# A nanobody against a thioredoxin-like protein from Sharpea

The surface covered by this nanobody comprised a short helix and its flanking loops on a thioredoxin-like fold domain-containing protein from Sharpea. It offered charged side chains, accessible backbone and a run of tyrosines.

Target sequence: MKKITWFYMNGCPYCRNGEKAFDEILKEHPEYKAIPISKVDERKEVAFANAHDYYYVPTLYLDEEKAYECSPQDHFDDIKQHFEEVLKKAFE

Starting nanobody: DVQLVESGGGLVQAGGSLRLSCAASGFFFKNFIMYWGRQAPGKGREWVSGISGREGSTAYASSVKGRFTISRDNAKNTLYLQMNNLKPEDTALYYCAKARFKYDEDFSEDTIGYWGQGTQVTVSS

This is the structural model for those sequences.
């Protein structure tokens, strides 16, 4: 299984959608609970976050490669689809 | 290491123009809000202007709006300040500054996390 690093910030609506989508995906795929996930508050772990080449949150890395970076145009369904794709790849 | 190196300062007559540059290195420049600030002799540091990382949104202090233009070239990791119609009260050491965080909706000086060494601008009457 690959590791997910999940960058977020508090007060971000896209990040709230990411958390809701994650909860829904885990209900649909309980086996994904085994995936190692590190959630990183980019405002608290600033040096670590700034060492990664992303701009928008939520952003998901699969091991050391960026797998999904949220776009301002992404709605809940878009975020959920991308989260599910990343979780599926991590589990494989 | 983060480095911000300002240049383009100098002595200019009132009404004149200068273009300041700030060469940035040691971070993903395109992902950060960048600022210009200034400090006149015997005064505190003043926020002058800010520009967003990717959207190109800009903000200006009221004292410089309409006279100064902030811009950036993300391919060259360079920040600019075009200063027109300069006045003696614009005399100051001008600093390039980097936001502490990648994304921010605000151009407030509270988000500034790193300053350059500055370049002197002197406006004579």
């Amino acid at each position: 299984m690959k590791k997910i690093t999940w960058f977020y910030m508090n007060g971000c609506p896209y990040c709230r959608n990411g958390e809701k989508a994650f909860d829904e995906i885990l209900k649909e795929h309980p086996e994904y609970k085994a995936i190692p996930i590190s959630k990183v508050d980019e405002r608290k772990e600033v040096a670590f976050a700034n060492a990664h080449d992303y701009y928008y949150v939520p952003t998901l890395y699969l091991d050391e490669e960026k797998a999904y970076e949220c776009s301002p145009q992404d709605h809940f369904d878009d975020i959920k689809q991308h989260f599910e794709e990343v979780l599926k790849k991590a589990f494989e | 290491d983060v480095q911000l190196v300002e240049s383009g300062g100098g002595l200019v007559q009132a009404g004149g123009s200068l273009r300041l540059s700030c060469a940035a290195s040691g971070f993903f420049f395109k992902n950060f809000i960048m600022y210009w600030g200034r400090q006149a002799p015997g005064k505190g540091r003043e926020w002058v202007s800010g520009i967003s990382g990717r959207e190109g949104s800009t903000a200006y202090a009221s004292s410089v709006k309409g006279r100064f233009t902030i811009s950036r070239d993300n391919a060259k990791n360079t920040l600019y300040l075009q200063m027109n119609n300069l006045k003696p009260e614009d005399t100051a050491l001008y600093y390039c500054a980097k936001a502490r965080f990648k994304y921010d909706e605000d151009f407030s000086e509270d988000t500034i996390g790193y300053w350059g060494q500055g370049t002197q601008v002197t406006v004579s009457s």

Residues are numbered sequentially along each chain, without an antibody numbering scheme. All structures and binding outcomes were computed, and none was measured. Each step made substitutions in the baseline, the best binder up to that point.

## 1. Glu55Met

The binder was modified through Glu55Met, and its predicted affinity held about steady. This CDR2 glutamate had hydrogen-bonded to target Tyr55 and Tyr56, whereas methionine found no lasting partner. Those bonds therefore seemed to add little, and the baseline was unchanged.

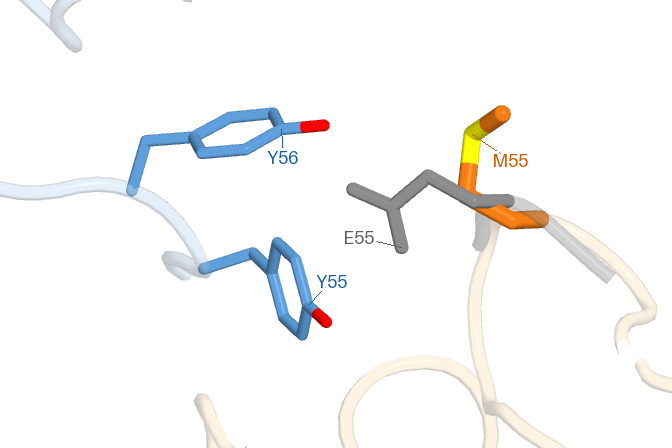
Glu55Met beside target Tyr55 and Tyr56, with the old side chain gray, the new one orange and target residues blue. Dashes in these pictures mark polar contacts in a single prediction; some don't hold up in repeat predictions, and the text doesn't count them.

## 2. Lys30Val, Phe32Trp and Lys102Glu

Applied together, Lys30Val, Phe32Trp and Lys102Glu were predicted to be highly detrimental and were discarded. In CDR1, Lys30 had paired with target Asp53 and Phe32 had rested against target Asn50. In CDR3, Lys102 had hydrogen-bonded to the target backbone at Ala49, His52 and Tyr54. The variant could not be placed reliably. Glutamate's inability to donate to carbonyls was one possible cause.

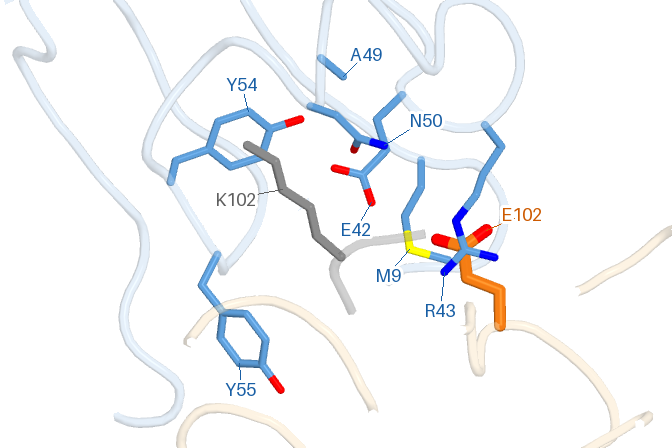
Lys102Glu laid onto the earlier pose, with target Met9, Glu42, Arg43, Ala49, Asn50, Tyr54 and Tyr55.

## 3. Asn31Ala

The computed effect of Asn31Ala on binding was negative, so asparagine stayed. This CDR1 residue had hydrogen-bonded to target Asp53 and the Tyr54 backbone. The variant's pose was uncertain, but removal of the amide plausibly explained the loss.

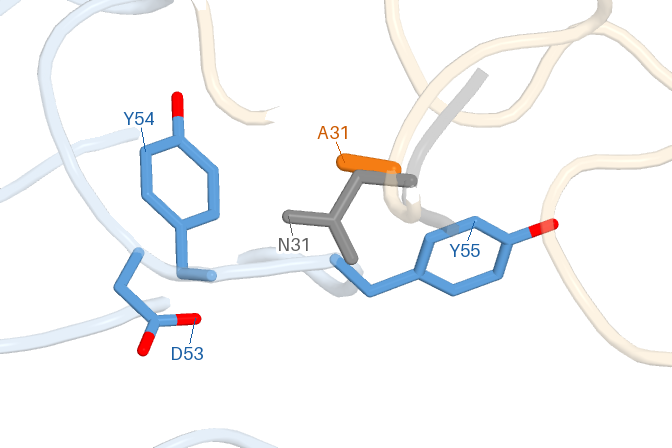
Asn31Ala beside target Asp53, Tyr54 and Tyr55.

## 4. Arg100Leu

Arg100Leu left predicted affinity essentially as it was and was not adopted. This CDR3 position bonded to target Asn50 through its backbone, which leucine preserved, so the arginine side chain appeared dispensable. Nearby, binder Asn31 lost its bond to the target backbone without evident cost.

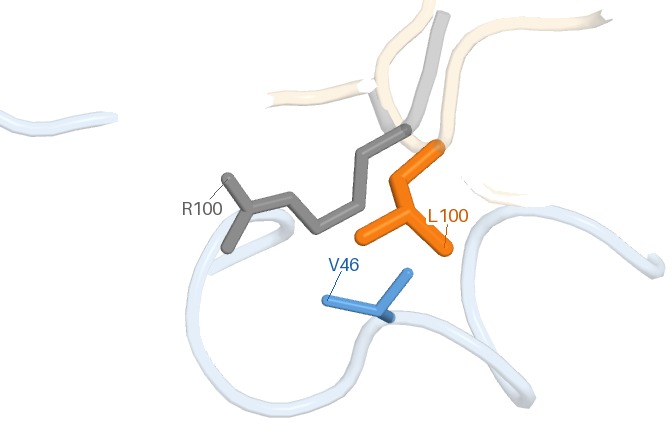
Arg100Leu beside target Val46.

## 5. Phe28Leu and Arg100Thr

With Phe28Leu and Arg100Thr, predicted affinity fell, and the baseline stood. The Phe28 ring in CDR1 had lain against target His52 and Asp53, and no dependable pose emerged for the variant. Since position 100 had tolerated leucine, the missing ring was the likelier cause, although threonine could have contributed.

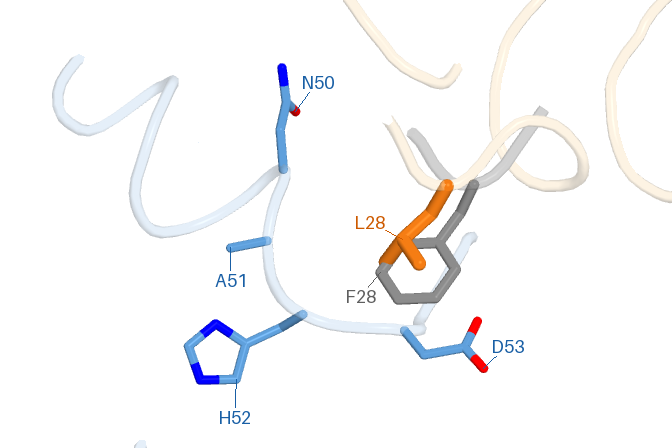
Phe28Leu beside target Asn50, Ala51, His52 and Asp53.

## 6. Lys102Arg

Applied to this binder, Lys102Arg was predicted to be beneficial and entered the baseline. Arginine kept lysine's bonds to the target backbone at Ala49 and Tyr54, lost that at His52, and added a salt bridge to Glu42 and hydrogen bonds to Asn50 and Tyr54. Its longer reach and broad guanidinium group probably let it engage more partners at once.

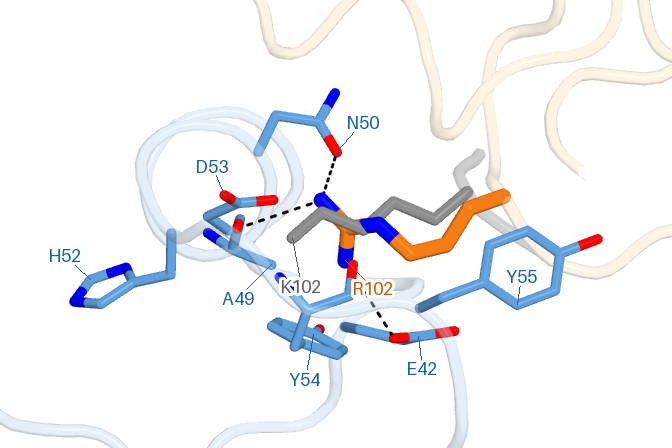
Lys102Arg among target Glu42, Ala49, Asn50 and His52 through Tyr55.

## 7. Phe28Val, Phe32Tyr and Arg100Leu

The modelled effect of Phe28Val, Phe32Tyr and Arg100Leu was strongly negative, and none was retained. The two phenylalanines had covered target Asn50 through Asp53, and the variant had no trustworthy placement. Arg100Leu had earlier been neutral, which pointed toward the CDR1 substitutions without distinguishing between them.

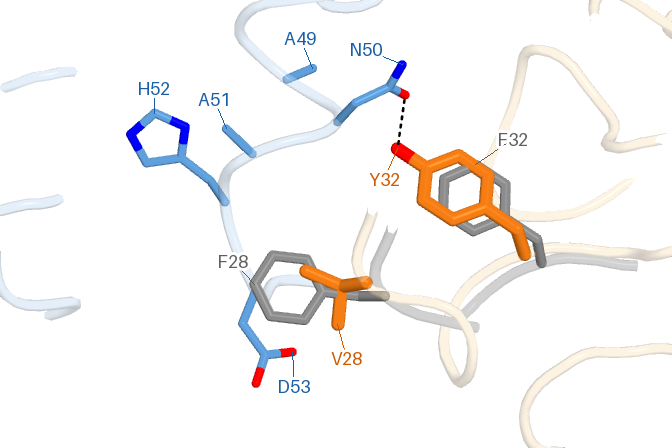
Phe28Val and Phe32Tyr beside target Ala49 through Asp53.

## 8. Asn31Phe and Arg102Met

Asn31Phe with Arg102Met greatly weakened predicted affinity and was set aside. Both original residues had hydrogen-bonded to the backbone of target Tyr54, and arginine had also paired with target Glu42. The new contacts were uncertain, but neither nonpolar side chain could supply such interactions.

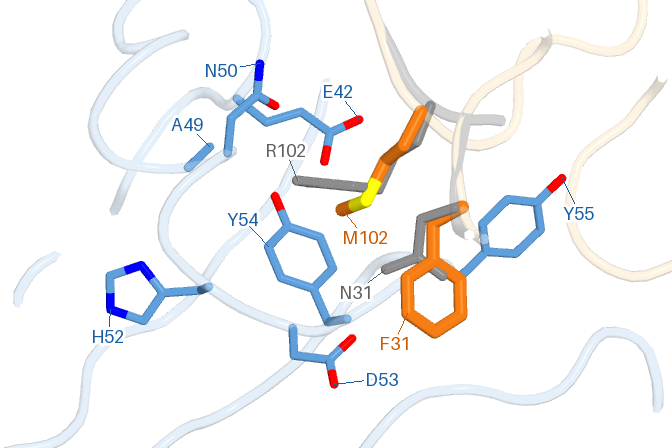
Asn31Phe and Arg102Met laid onto the earlier pose, with target Glu42, Ala49, Asn50 and His52 through Tyr55.

## 9. Arg54Leu and Phe101Trp

The binder was altered through Arg54Leu and Phe101Trp, and its expected affinity fell, leaving the baseline in place. In CDR2, leucine still lay against target Tyr55. In CDR3, tryptophan kept contact with target Arg43 but lost Val46, while binder Tyr103 left target Met9. Either the bulkier ring or the lost charge could have been responsible.

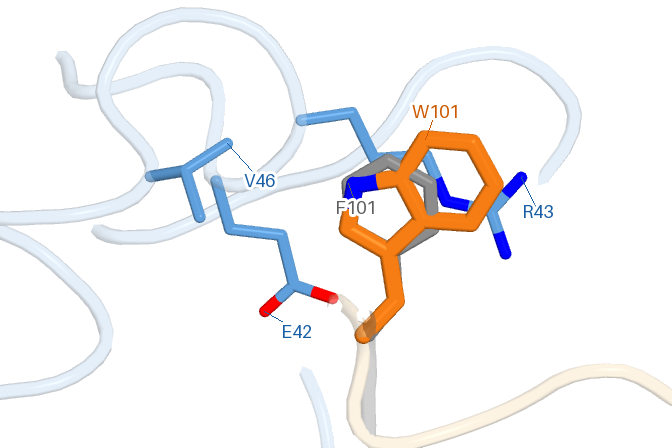
Phe101Trp beside target Glu42, Arg43 and Val46.

## 10. Asn31Tyr

On its own, Asn31Tyr was predicted to be detrimental and was not kept. Tyrosine still hydrogen-bonded to target Asp53 and leaned on the surrounding loop, but the bond to the Tyr54 backbone disappeared, as did the salt bridge from binder Lys30. The larger residue apparently disturbed a compact polar arrangement.

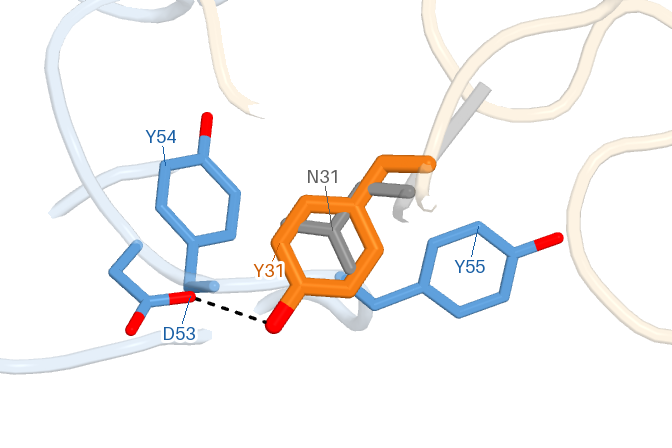
Asn31Tyr beside target Asp53, Tyr54 and Tyr55.

## 11. Lys30His, Asn31Arg and Arg102Val

The predicted effect of Lys30His, Asn31Arg and Arg102Val was severely negative, and the baseline stood. The substitutions replaced both polar partners of target Asp53 and the arginine that reached target Glu42. No convincing binding geometry remained, and the individual costs could not be separated.

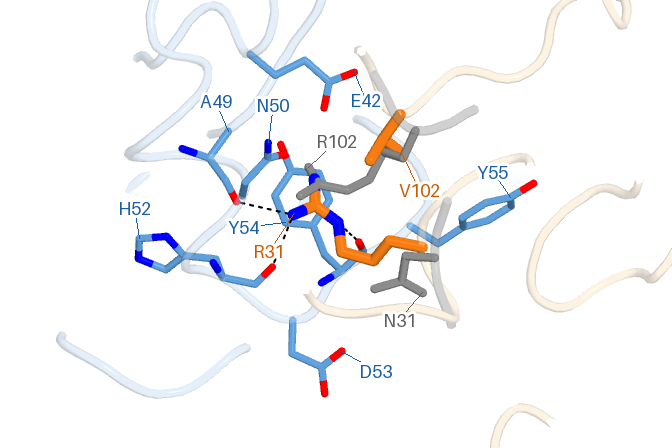
Asn31Arg and Arg102Val with target Glu42, Ala49, Asn50 and His52 through Tyr55.

## 12. Ile33Thr and Tyr103Arg

Ile33Thr with Tyr103Arg improved predicted affinity, and both were carried forward. Position 33 in CDR1 had no persistent target contact before or after. In CDR3, arginine gave up tyrosine's contact with target Met9, stayed against Tyr55 and Tyr56, and added a salt bridge to Glu42 and a bond to the Tyr55 backbone. These gains may have outweighed the nearby positive charge of target Arg43 and a lost bond between binder Arg102 and target Asn50, though threonine could also have helped indirectly.

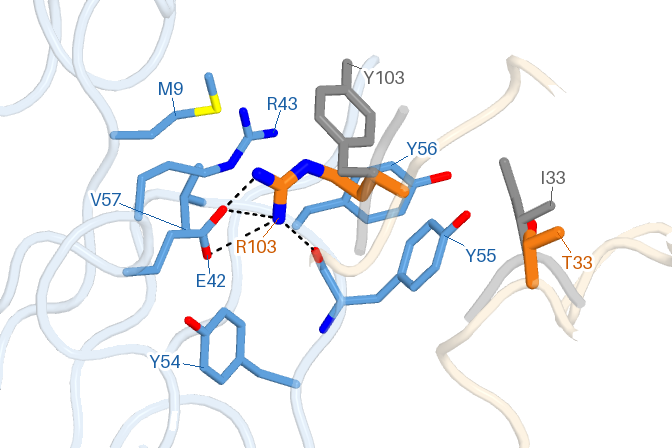
Tyr103Arg and Ile33Thr with target Met9, Glu42, Arg43 and Tyr54 through Val57.

## 13. Lys30Tyr

After Lys30Tyr, computed affinity held roughly steady, and lysine remained in the baseline. A hydrogen bond replaced the salt bridge to target Asp53, suggesting that a neutral donor could serve here.

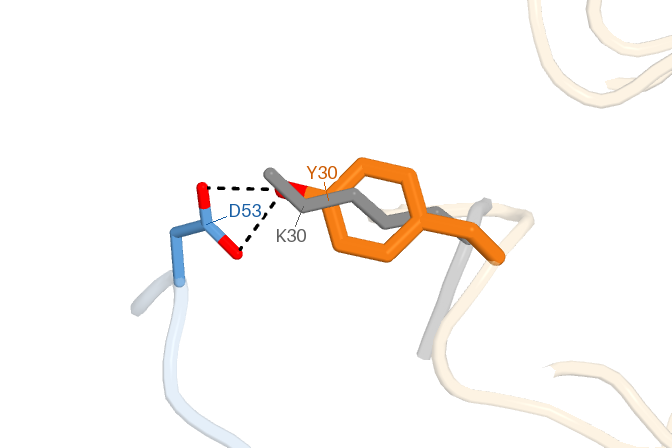
Lys30Tyr beside target Asp53.

## 14. Phe28Ser, Arg100Ser and Tyr114Asn

In combination, Phe28Ser, Arg100Ser and Tyr114Asn were predicted to be very harmful to binding and were dropped. Position 28 exchanged its packing across target Ala51, His52 and Asp53 for a backbone-to-backbone bond with Asn50. In CDR3, position 100 still grazed target Val46 and Asn50, while position 114 ceased to. Loss of the Phe28 ring was the most evident explanation, though it was not isolated.

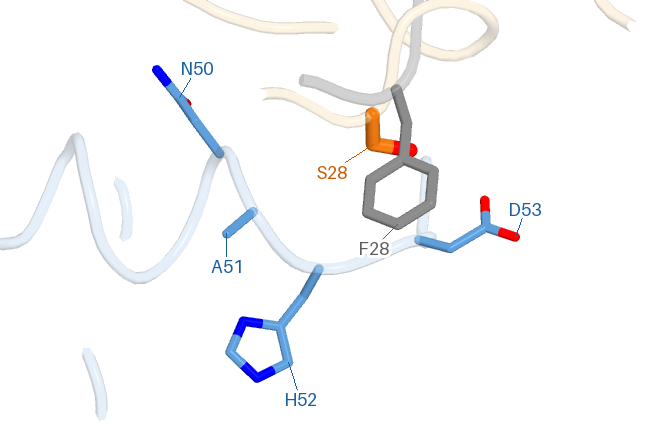
Phe28Ser beside target Asn50 through Asp53.

## 15. Phe28Gln and Arg103Ile

The computed effect of Phe28Gln and Arg103Ile was sharply negative, so neither was adopted. The pair removed the ring beside target His52 and a charge facing target Glu42. Either loss could have mattered, and the variant's pose was unresolved.

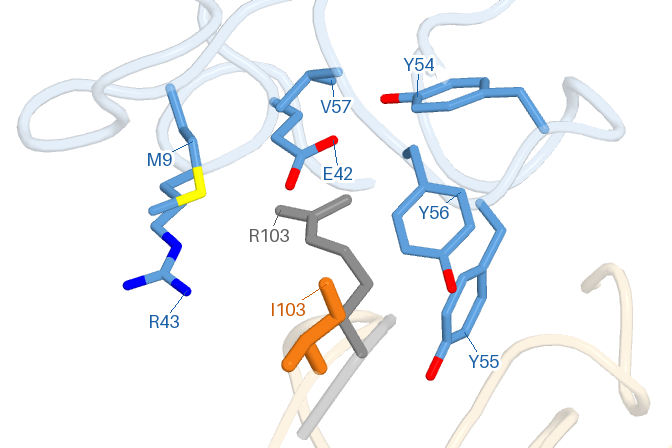
Arg103Ile with target Met9, Glu42, Arg43 and Tyr54 through Val57.

## 16. Phe29Val, Arg100Ser and Phe101Tyr

Phe29Val, Arg100Ser and Phe101Tyr greatly improved predicted affinity and joined the baseline. Their own contacts did not explain the gain: position 29 in CDR1 still had no stable partner, position 100 remained marginal, and Tyr101 kept target Arg43 but lost Val46.

Elsewhere, binder Phe27 met target Asn50, binder Arg54 formed a salt bridge with target Glu69, and binder Arg102 gained a hydrogen bond to target Tyr54, while binder Asn31 left target Tyr55. The loops may have settled differently, but no single substitution could be credited.

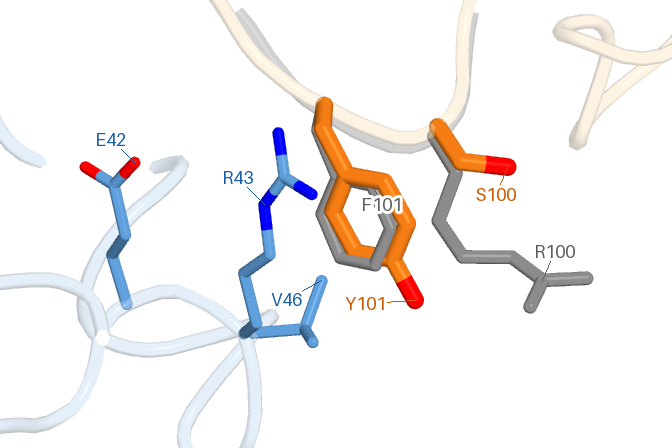
Phe101Tyr and Arg100Ser beside target Glu42, Arg43 and Val46.

## The resulting interface

The best design came from step 16 and carried Phe29Val, Ile33Thr, Arg100Ser, Phe101Tyr, Lys102Arg and Tyr103Arg. It was predicted to bind far better than the starting nanobody, with a confidently modelled interface.

Final nanobody: DVQLVESGGGLVQAGGSLRLSCAASGFFVKNFTMYWGRQAPGKGREWVSGISGREGSTAYASSVKGRFTISRDNAKNTLYLQMNNLKPEDTALYYCAKASYRRDEDFSEDTIGYWGQGTQVTVSS

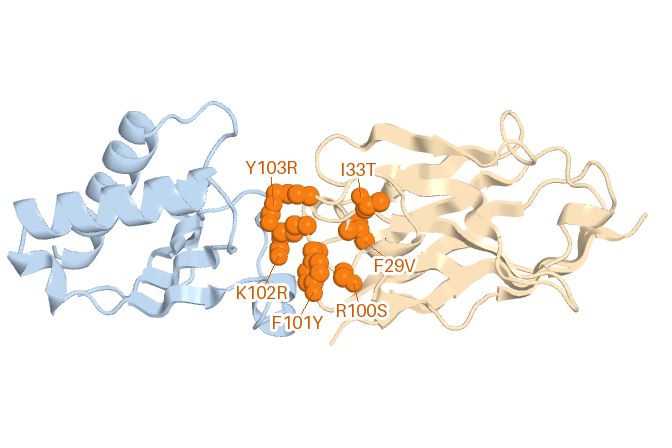
The final complex, with the target pale blue, the binder pale orange and side chains that differ from the start as orange spheres.

The predictions favored arginines at binder positions 102 and 103, where long, positive side chains could lie along the target's tyrosines, donate to its backbone and reach Glu42. In CDR1 they favored a compact amide at 31 and a hydrogen-bond donor at 30, both facing target Asp53. They also supported keeping phenylalanine at 28 and 32 over target Asn50 through Asp53, arginine at 54, and a single aromatic ring at 101 against target Arg43, although these positions were only changed alongside others.

Binder positions 55 and 100 appeared tolerant. The predictions argued against shrinking or enlarging Asn31, and against combinations that removed the Phe28 ring, put an acidic residue at 102, or made 102 or 103 nonpolar.